Student: What surface does this minibinder cover on its target, the DUF7344 domain-containing protein from Haladaptatus?

The target sequence is: MVGEAMTNSETPTETGISTAAPSTRDLSNVFDALQRPERRTVLSFLHECDADTIELDELGAHVSSRLTGTDETLVRSMLHHHHLPKLADYGFIDYDRTTLVIRPCADVDELLPLFVE

The 75-residue starting binder is: SNFEEYLESRRGMRLFLRAFLRLVLFDNEENRRFYERNRERFERLERLVEEGEDLDEARRRFSELYRMFIRFLFN

A model of the two together, with the target as the first chain:
Amino acid sequence: MVGEAMTNSETPTETGISTAAPSTRDLSNVFDALQRPERRTVLSFLHECDADTIELDELGAHVSSRLTGTDETLVRSMLHHHHLPKLADYGFIDYDRTTLVIRPCADVDELLPLFVE
Amino acid sequence: SNFEEYLESRRGMRLFLRAFLRLVLFDNEENRRFYERNRERFERLERLVEEGEDLDEARRRFSELYRMFIRFLFN
Repeated sequence: MVGEAMTNSETPTETGISTAAPSTRDLSNVFDALQRPERRTVLSFLHECDADTIELDELGAHVSSRLTGTDETLVRSMLHHHHLPKLADYGFIDYDRTTLVIRPCADVDELLPLFVE
Repeated sequence: SNFEEYLESRRGMRLFLRAFLRLVLFDNEENRRFYERNRERFERLERLVEEGEDLDEARRRFSELYRMFIRFLFN
């Protein structure tokens, strides 16, 4: 712990070099978001709807309809407690846990070339 | 665009390709089938990114293969 923690905590040298193209963290977040079919289905639905806001119940119904063999109640719970907070932390959405409303972030479309038009 | 910015340099393409390969090879069986069905394209892209002199060709092939995979994921 001692020597390794001190040597590895000094990685500002590598970060300083990369800041001219600071997308390395964004790329990791994009691919982490894409690792789960639930999150891929969320992102696709938000893009297709092109709506200002979507409610959790509508989103949950859509996701559960696409993921056969998955209980809708479980899907809704996982979206609320895990997937939507993670997407919000990564900056893909704004999720209001009180109103249960999701708002897509415009910057997401630049990282996910889902449509070529 | 952040996606296209990665593809502007060999270093950016190397970073992006590493993350891309991790996703297609280690996420699930369906993604691995996509890799196997397109193995020649992946192997050619790897050579162009690591050794090639024509970065424009590498960028075009990278963009094509990545868009093919995104369509695969969302279908």

Tutor: It covers a largely hydrophobic patch formed by the target's Leu27, Phe31 and Leu34 and the stretch from Leu111 to Leu114, bordered by polar residues such as Gln35 and Arg40. The structures and binding effects, however plausible, are computed rather than measured. Each variant is made from and compared with the best design so far, the template.

Student: What does Tyr66Arg do in the binder's helix 4?

Tutor: It is predicted to weaken binding. Tyr66 rests against the target's Phe31 and Pro113, whereas the variant cannot be placed reliably. A flexible, charged side chain probably suits those nonpolar rings poorly.

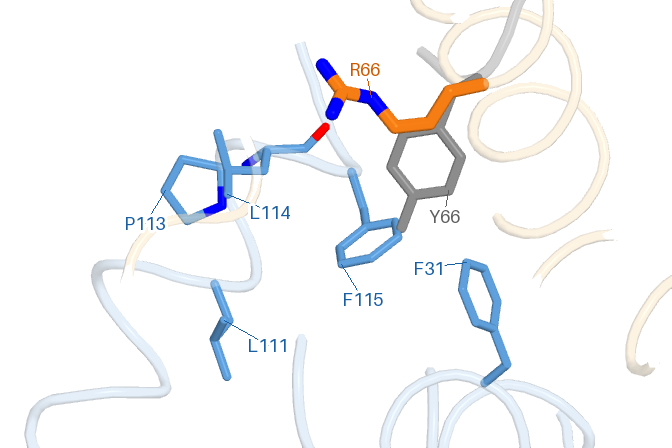
Tyr66Arg near the target's Phe31 and Pro113, with the old side chain gray, the new one orange and target residues blue. In every panel, a dashed line is a polar contact in that particular model; the discussion ignores those that don't recur across predictions.

Student: And Tyr6Leu/Ile70Val, in helices 1 and 4?

Tutor: This pair is predicted to weaken binding. Tyr6 hydrogen-bonds to the target's Ser23 backbone and lies against its Leu27, while Ile70 meets its Leu114. The smaller replacements give no dependable complex, and either could be responsible.

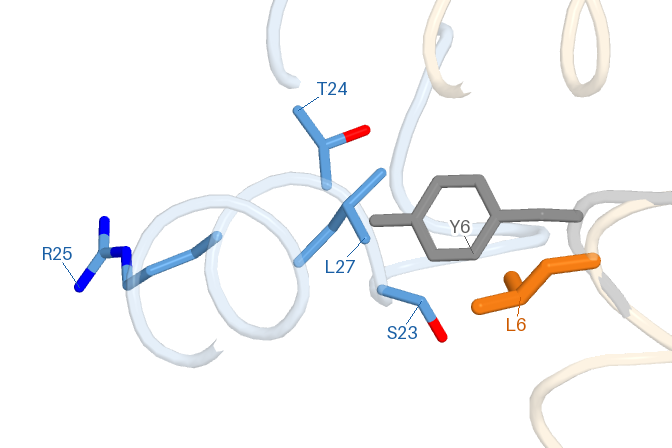
Tyr6Leu, overlaid on the template's pose, near the target's Ser23 and Leu27.

Student: What about Phe16Val/Ile70Lys?

Tutor: Weaker binding is predicted, with no clear docking position. Phe16, in helix 2, covers the target's Leu27 and Phe31. Shrinking it may leave a gap, and lysine would bring charge toward the target's Leu114, but the effects cannot be separated.

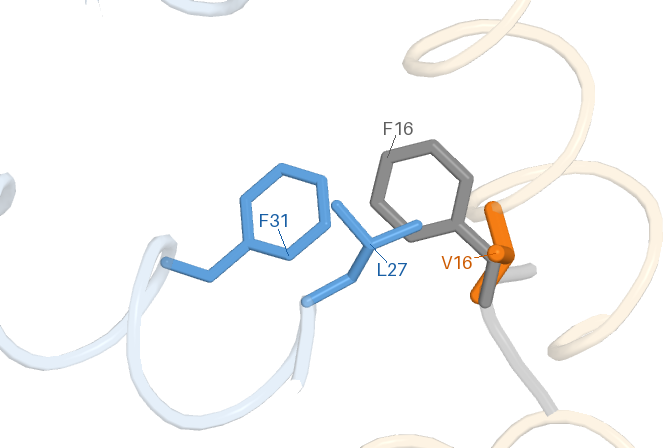
Phe16Val beside the target's Leu27 and Phe31.

Student: How does Ser1Gln/Phe74Ile fare?

Tutor: It is expected to weaken binding, and its placement is uncertain. Ser1, at the binder's tip, only grazes the target's Glu110, while Phe74 in helix 4 reaches the target's Leu34, Arg40, Ser44 and Leu114. Losing that ring is a plausible cause, though the pair cannot establish it.

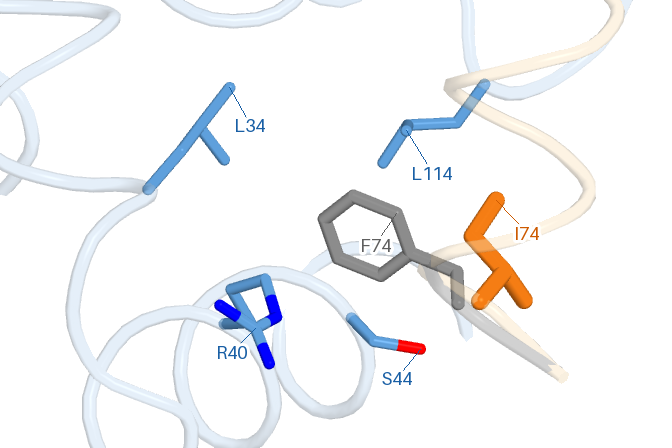
Phe74Ile, overlaid on the template's pose, among the target's Leu34, Arg40, Ser44 and Leu114.

Student: What happens with Phe3His in helix 1?

Tutor: The substitution is predicted to weaken binding. Phe3 merely brushes the target's Glu110 and Leu111, so its contacts hardly explain why the more polar histidine leaves no convincing complex.

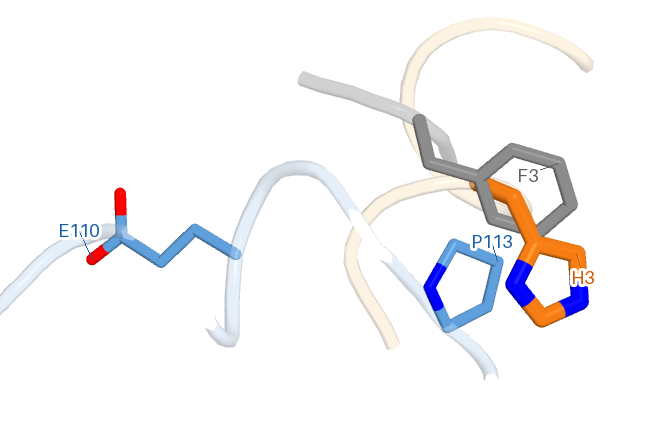
Phe3His near the target's Glu110 and Pro113.

Student: And Phe3Ile?

Tutor: Predicted binding is about the same, so the template stays. Ile3 settles against the target's Pro113, while the binder's Tyr6 and Asp27 gain hydrogen bonds to the target's Pro22 backbone and Gln35, respectively. Extra contacts need not add up to a better design.

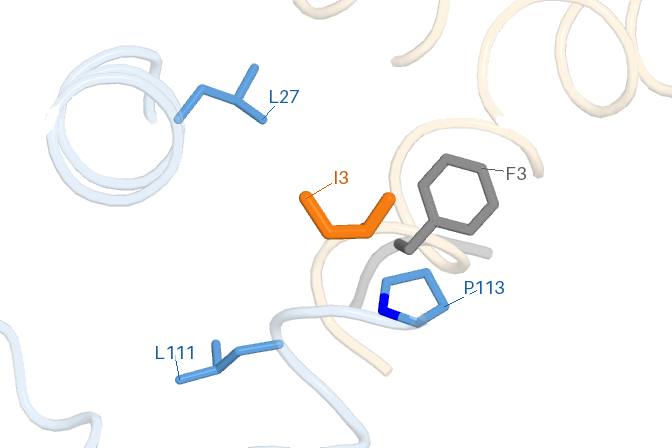
Phe3Ile, with the old binder overlaid on the new pose, near the target's Leu27, Leu111 and Pro113.

Student: What about Phe3Thr?

Tutor: Threonine is predicted to weaken binding, and no trustworthy arrangement emerges. It branches like isoleucine but is smaller and carries a hydroxyl, suggesting that this position prefers nonpolar bulk despite Phe3's light contacts.

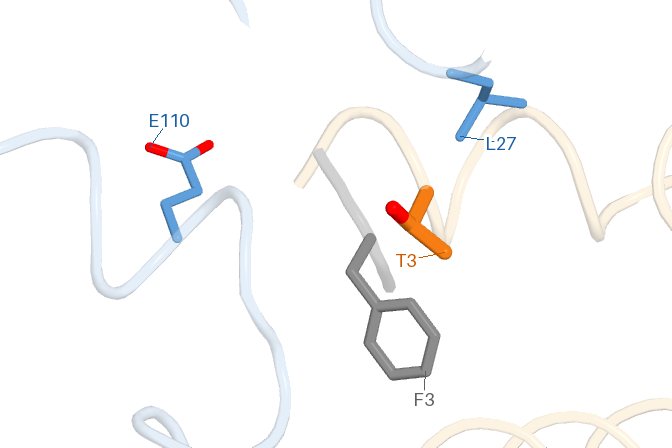
Phe3Thr near the target's Leu27 and Glu110.

Student: What comes of Asn2Arg/Leu23Phe, in helices 1 and 2?

Tutor: Together they are predicted to strengthen binding greatly, and this becomes the template. Arg2 keeps asparagine's contact with the target's Leu111, reaches its Glu110 and forms a salt bridge with its Asp26. Phe23 retains leucine's contacts with the target's Phe31 and Gln35 and adds its Leu34. The binder's Phe20 now meets that same Phe31. Both charge pairing and broader hydrophobic coverage may help, but neither substitution can be credited alone.

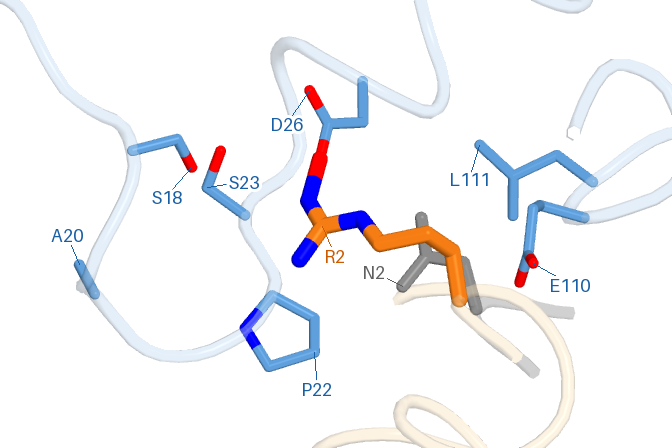
Asn2Arg near the target's Asp26, Glu110 and Leu111.

Student: How does Ile70Gln do on that template?

Tutor: It is predicted to weaken binding sharply. Isoleucine leans on the target's Leu114, whereas the glutamine variant has no reliable docking position. An amide is probably costly to bury against leucine.

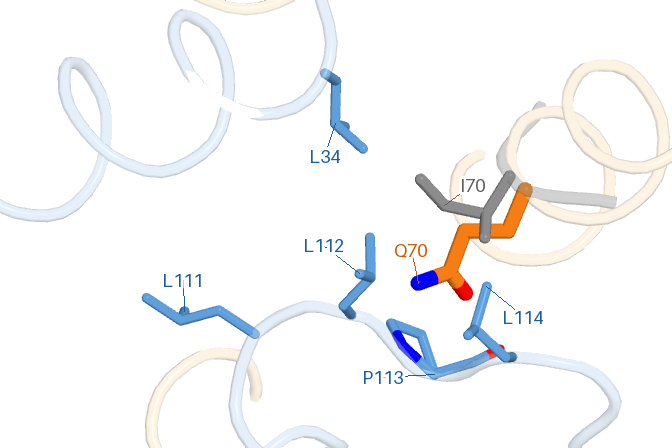
Ile70Gln, overlaid on the template's pose, near the target's Leu34, Pro113 and Leu114.

Student: And Asp27Ser in the binder's helix 2?

Tutor: This is predicted to strengthen binding and is carried forward. Both side chains only skim the target's Gln35, so the contacts do not explain the gain. Removing a negative charge near an acidic target is one possibility.

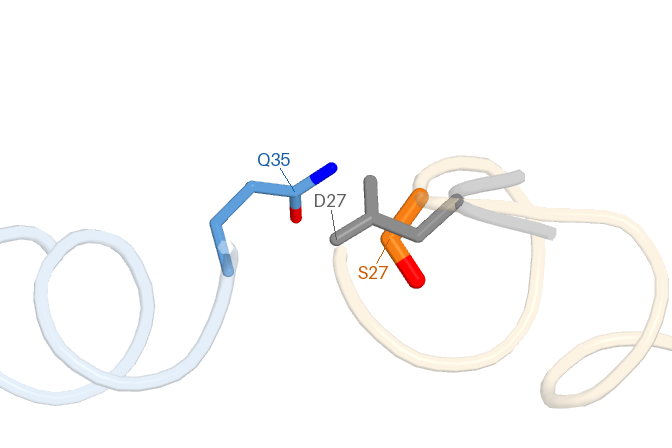
Asp27Ser beside the target's Gln35.

Student: What does Arg2Leu/Phe3Tyr do?

Tutor: It leaves predicted binding essentially unchanged and is not kept. In the current template's model, Arg2 rests on the target's Leu111, while Phe3 meets its Pro113 and shares a backbone hydrogen bond with its Glu110. In the variant, the binder shifts. Leu2 takes over that bond and touches the target's Pro22 and Leu111. Tyr3 bonds backbone to backbone with the target's Leu111 and lies against its Leu112 and Pro113. This end of the binder seems to have comparable ways of fitting.

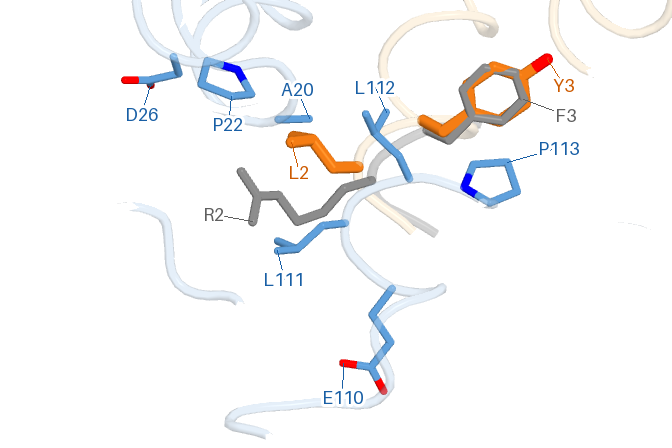
Arg2Leu/Phe3Tyr near the target's Pro22, Asp26 and Glu110 through Pro113.

Student: What about Tyr6Gln?

Tutor: Binding is predicted to weaken. Tyr6 spans the target's Pro22 and Leu27, but glutamine keeps only Pro22. The binder shifts, its Ser27 gaining a backbone hydrogen bond to the target's Gln35 and its Phe23 losing the target's Leu34. The tyrosine ring may therefore help seat the whole binder.

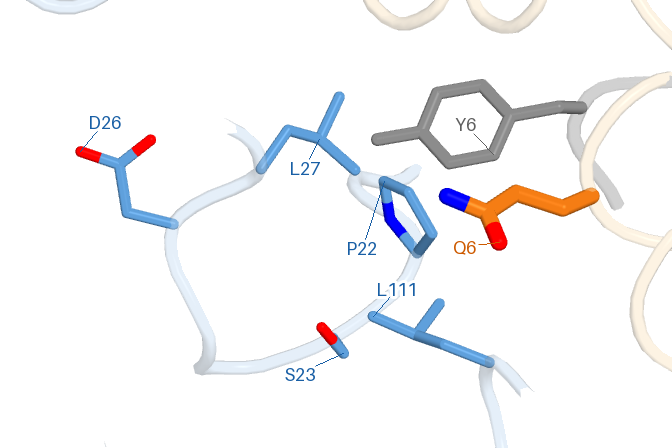
Tyr6Gln near the target's Pro22, Ser23 and Leu27.

Student: And Phe23Val/Phe74Glu?

Tutor: The pair is predicted to weaken binding severely, leaving no credible complex. Both rings touch the target's Leu34, with Phe23 also covering its Phe31 and Gln35, and Phe74 its Arg40 and Ser44. Glutamate might in principle pair with that arginine, but any such benefit appears outweighed when both rings go.

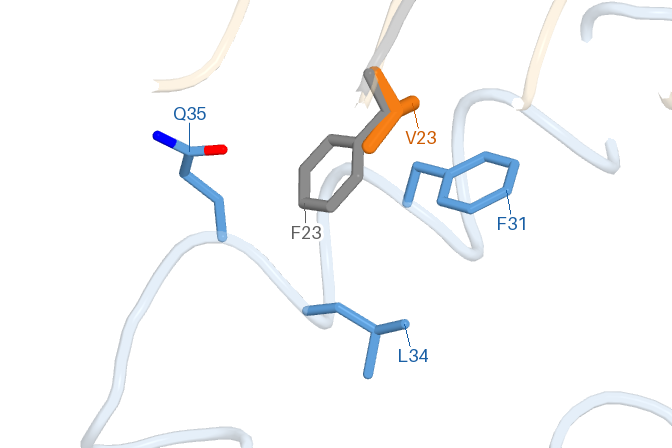
Phe23Val, overlaid on the template's pose, beside the target's Phe31, Leu34 and Gln35.

Student: How does Ile70Leu fare?

Tutor: It is predicted to strengthen binding and joins the template. Ile70 by now only grazes the target's Leu34 and Leu114, whereas leucine nestles against its Leu112, Pro113 and Leu114. The binder's Phe3 and Tyr6 gain contact with the target's Leu111, and the binder's Arg67 hydrogen-bonds to the target's Pro113 backbone. Leucine is the same size as isoleucine but branches farther from the backbone, so shape probably makes the difference.

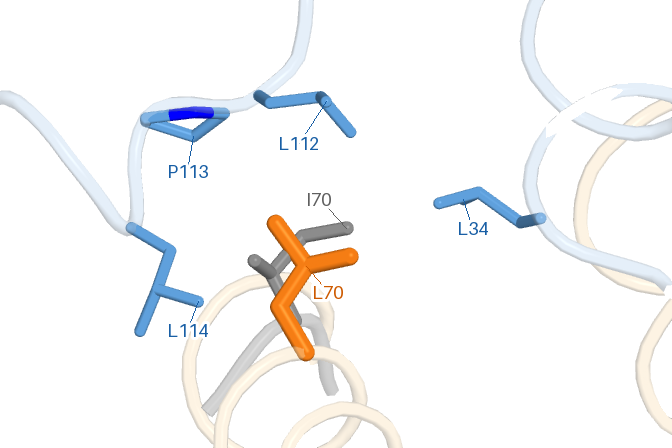
Ile70Leu among the target's Leu34, Leu112, Pro113 and Leu114.

Student: What about Arg67Glu, a turn away in helix 4?

Tutor: That charge reversal is predicted to weaken binding. Arginine lies against the target's Pro113 and bonds to its backbone, while glutamate scarcely reaches it and cannot donate that hydrogen bond. A new contact between the binder's Ser1 and the target's Glu110 apparently does not compensate.

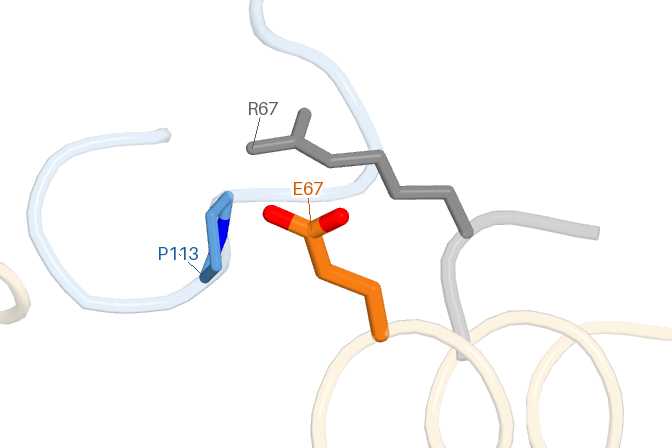
Arg67Glu beside the target's Pro113.

Student: What happens with Leu70Gln?

Tutor: Much weaker binding is predicted. Glutamine keeps the target's Leu114 but loses its Leu112 and Pro113. The target's Leu111 also loses contact with the binder's Phe3 and Tyr6, and its backbone hydrogen bond with the binder's Tyr66. A polar group here seems to loosen the surrounding interface.

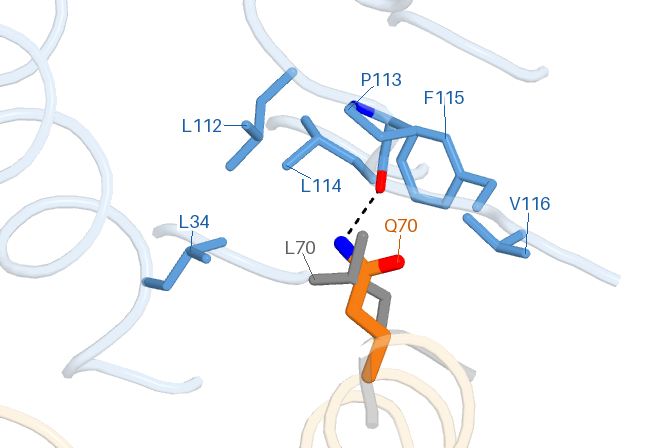
Leu70Gln near the target's Leu34 and Leu112 through Val116.

Student: And Leu70Asp?

Tutor: It too is predicted to weaken binding greatly. Aspartate loses the target's Leu112, though it touches Pro113 and Leu114 and hydrogen-bonds to the latter's backbone. The binder's Phe3 loses its hold on the target's Glu110, Leu111 and Pro113. The new bond probably cannot repay the cost of placing charge on a nonpolar surface.

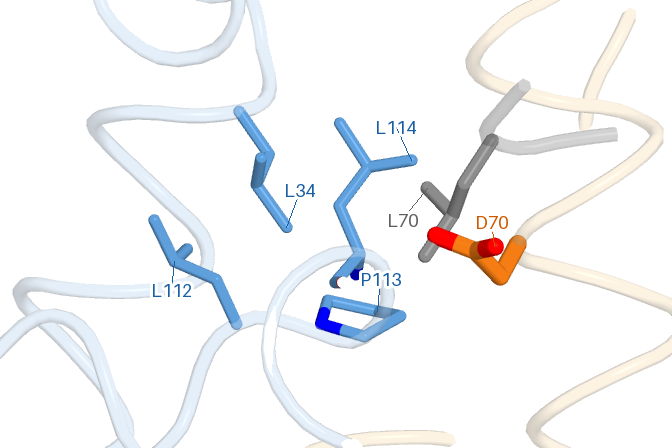
Leu70Asp among the target's Leu34, Leu112, Pro113 and Leu114.

Student: Which design comes out best overall?

Tutor: The one carrying Asn2Arg/Leu23Phe/Asp27Ser/Ile70Leu. It is predicted to bind far more strongly than the start, and its interface is modelled with confidence.

Its sequence is: SRFEEYLESRRGMRLFLRAFLRFVLFSNEENRRFYERNRERFERLERLVEEGEDLDEARRRFSELYRMFLRFLFN

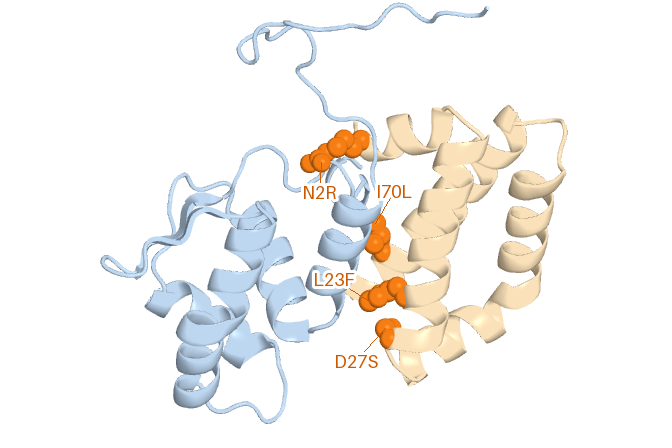
The final complex, with the target pale blue, the binder pale orange and side chains that differ from the start as orange spheres.

Student: So what does this target want from a binder?

Tutor: The predictions favor broad, well-fitted hydrophobic coverage. The binder's Phe16, Ala19, Phe20 and Phe23 cover the target helix bearing Leu27, Phe31 and Leu34, flanked by the binder's aromatic Tyr6, Tyr66 and Phe74. The evidence for rings at positions 16, 23 and 74 comes only from paired substitutions. At binder position 70, leucine suits the target's Leu112 to Leu114 best among the residues tried.

Around that core, the predictions favor arginine over glutamate at binder position 67, serine over aspartate at 27, and a bulky, mostly nonpolar residue at 3. Arg2 can pair with the target's Asp26, though it appears replaceable when position 3 changes with it. They argue against shrinking the core's aromatic side chains, trading them for charged or amide groups, and especially putting a polar or charged residue at position 70.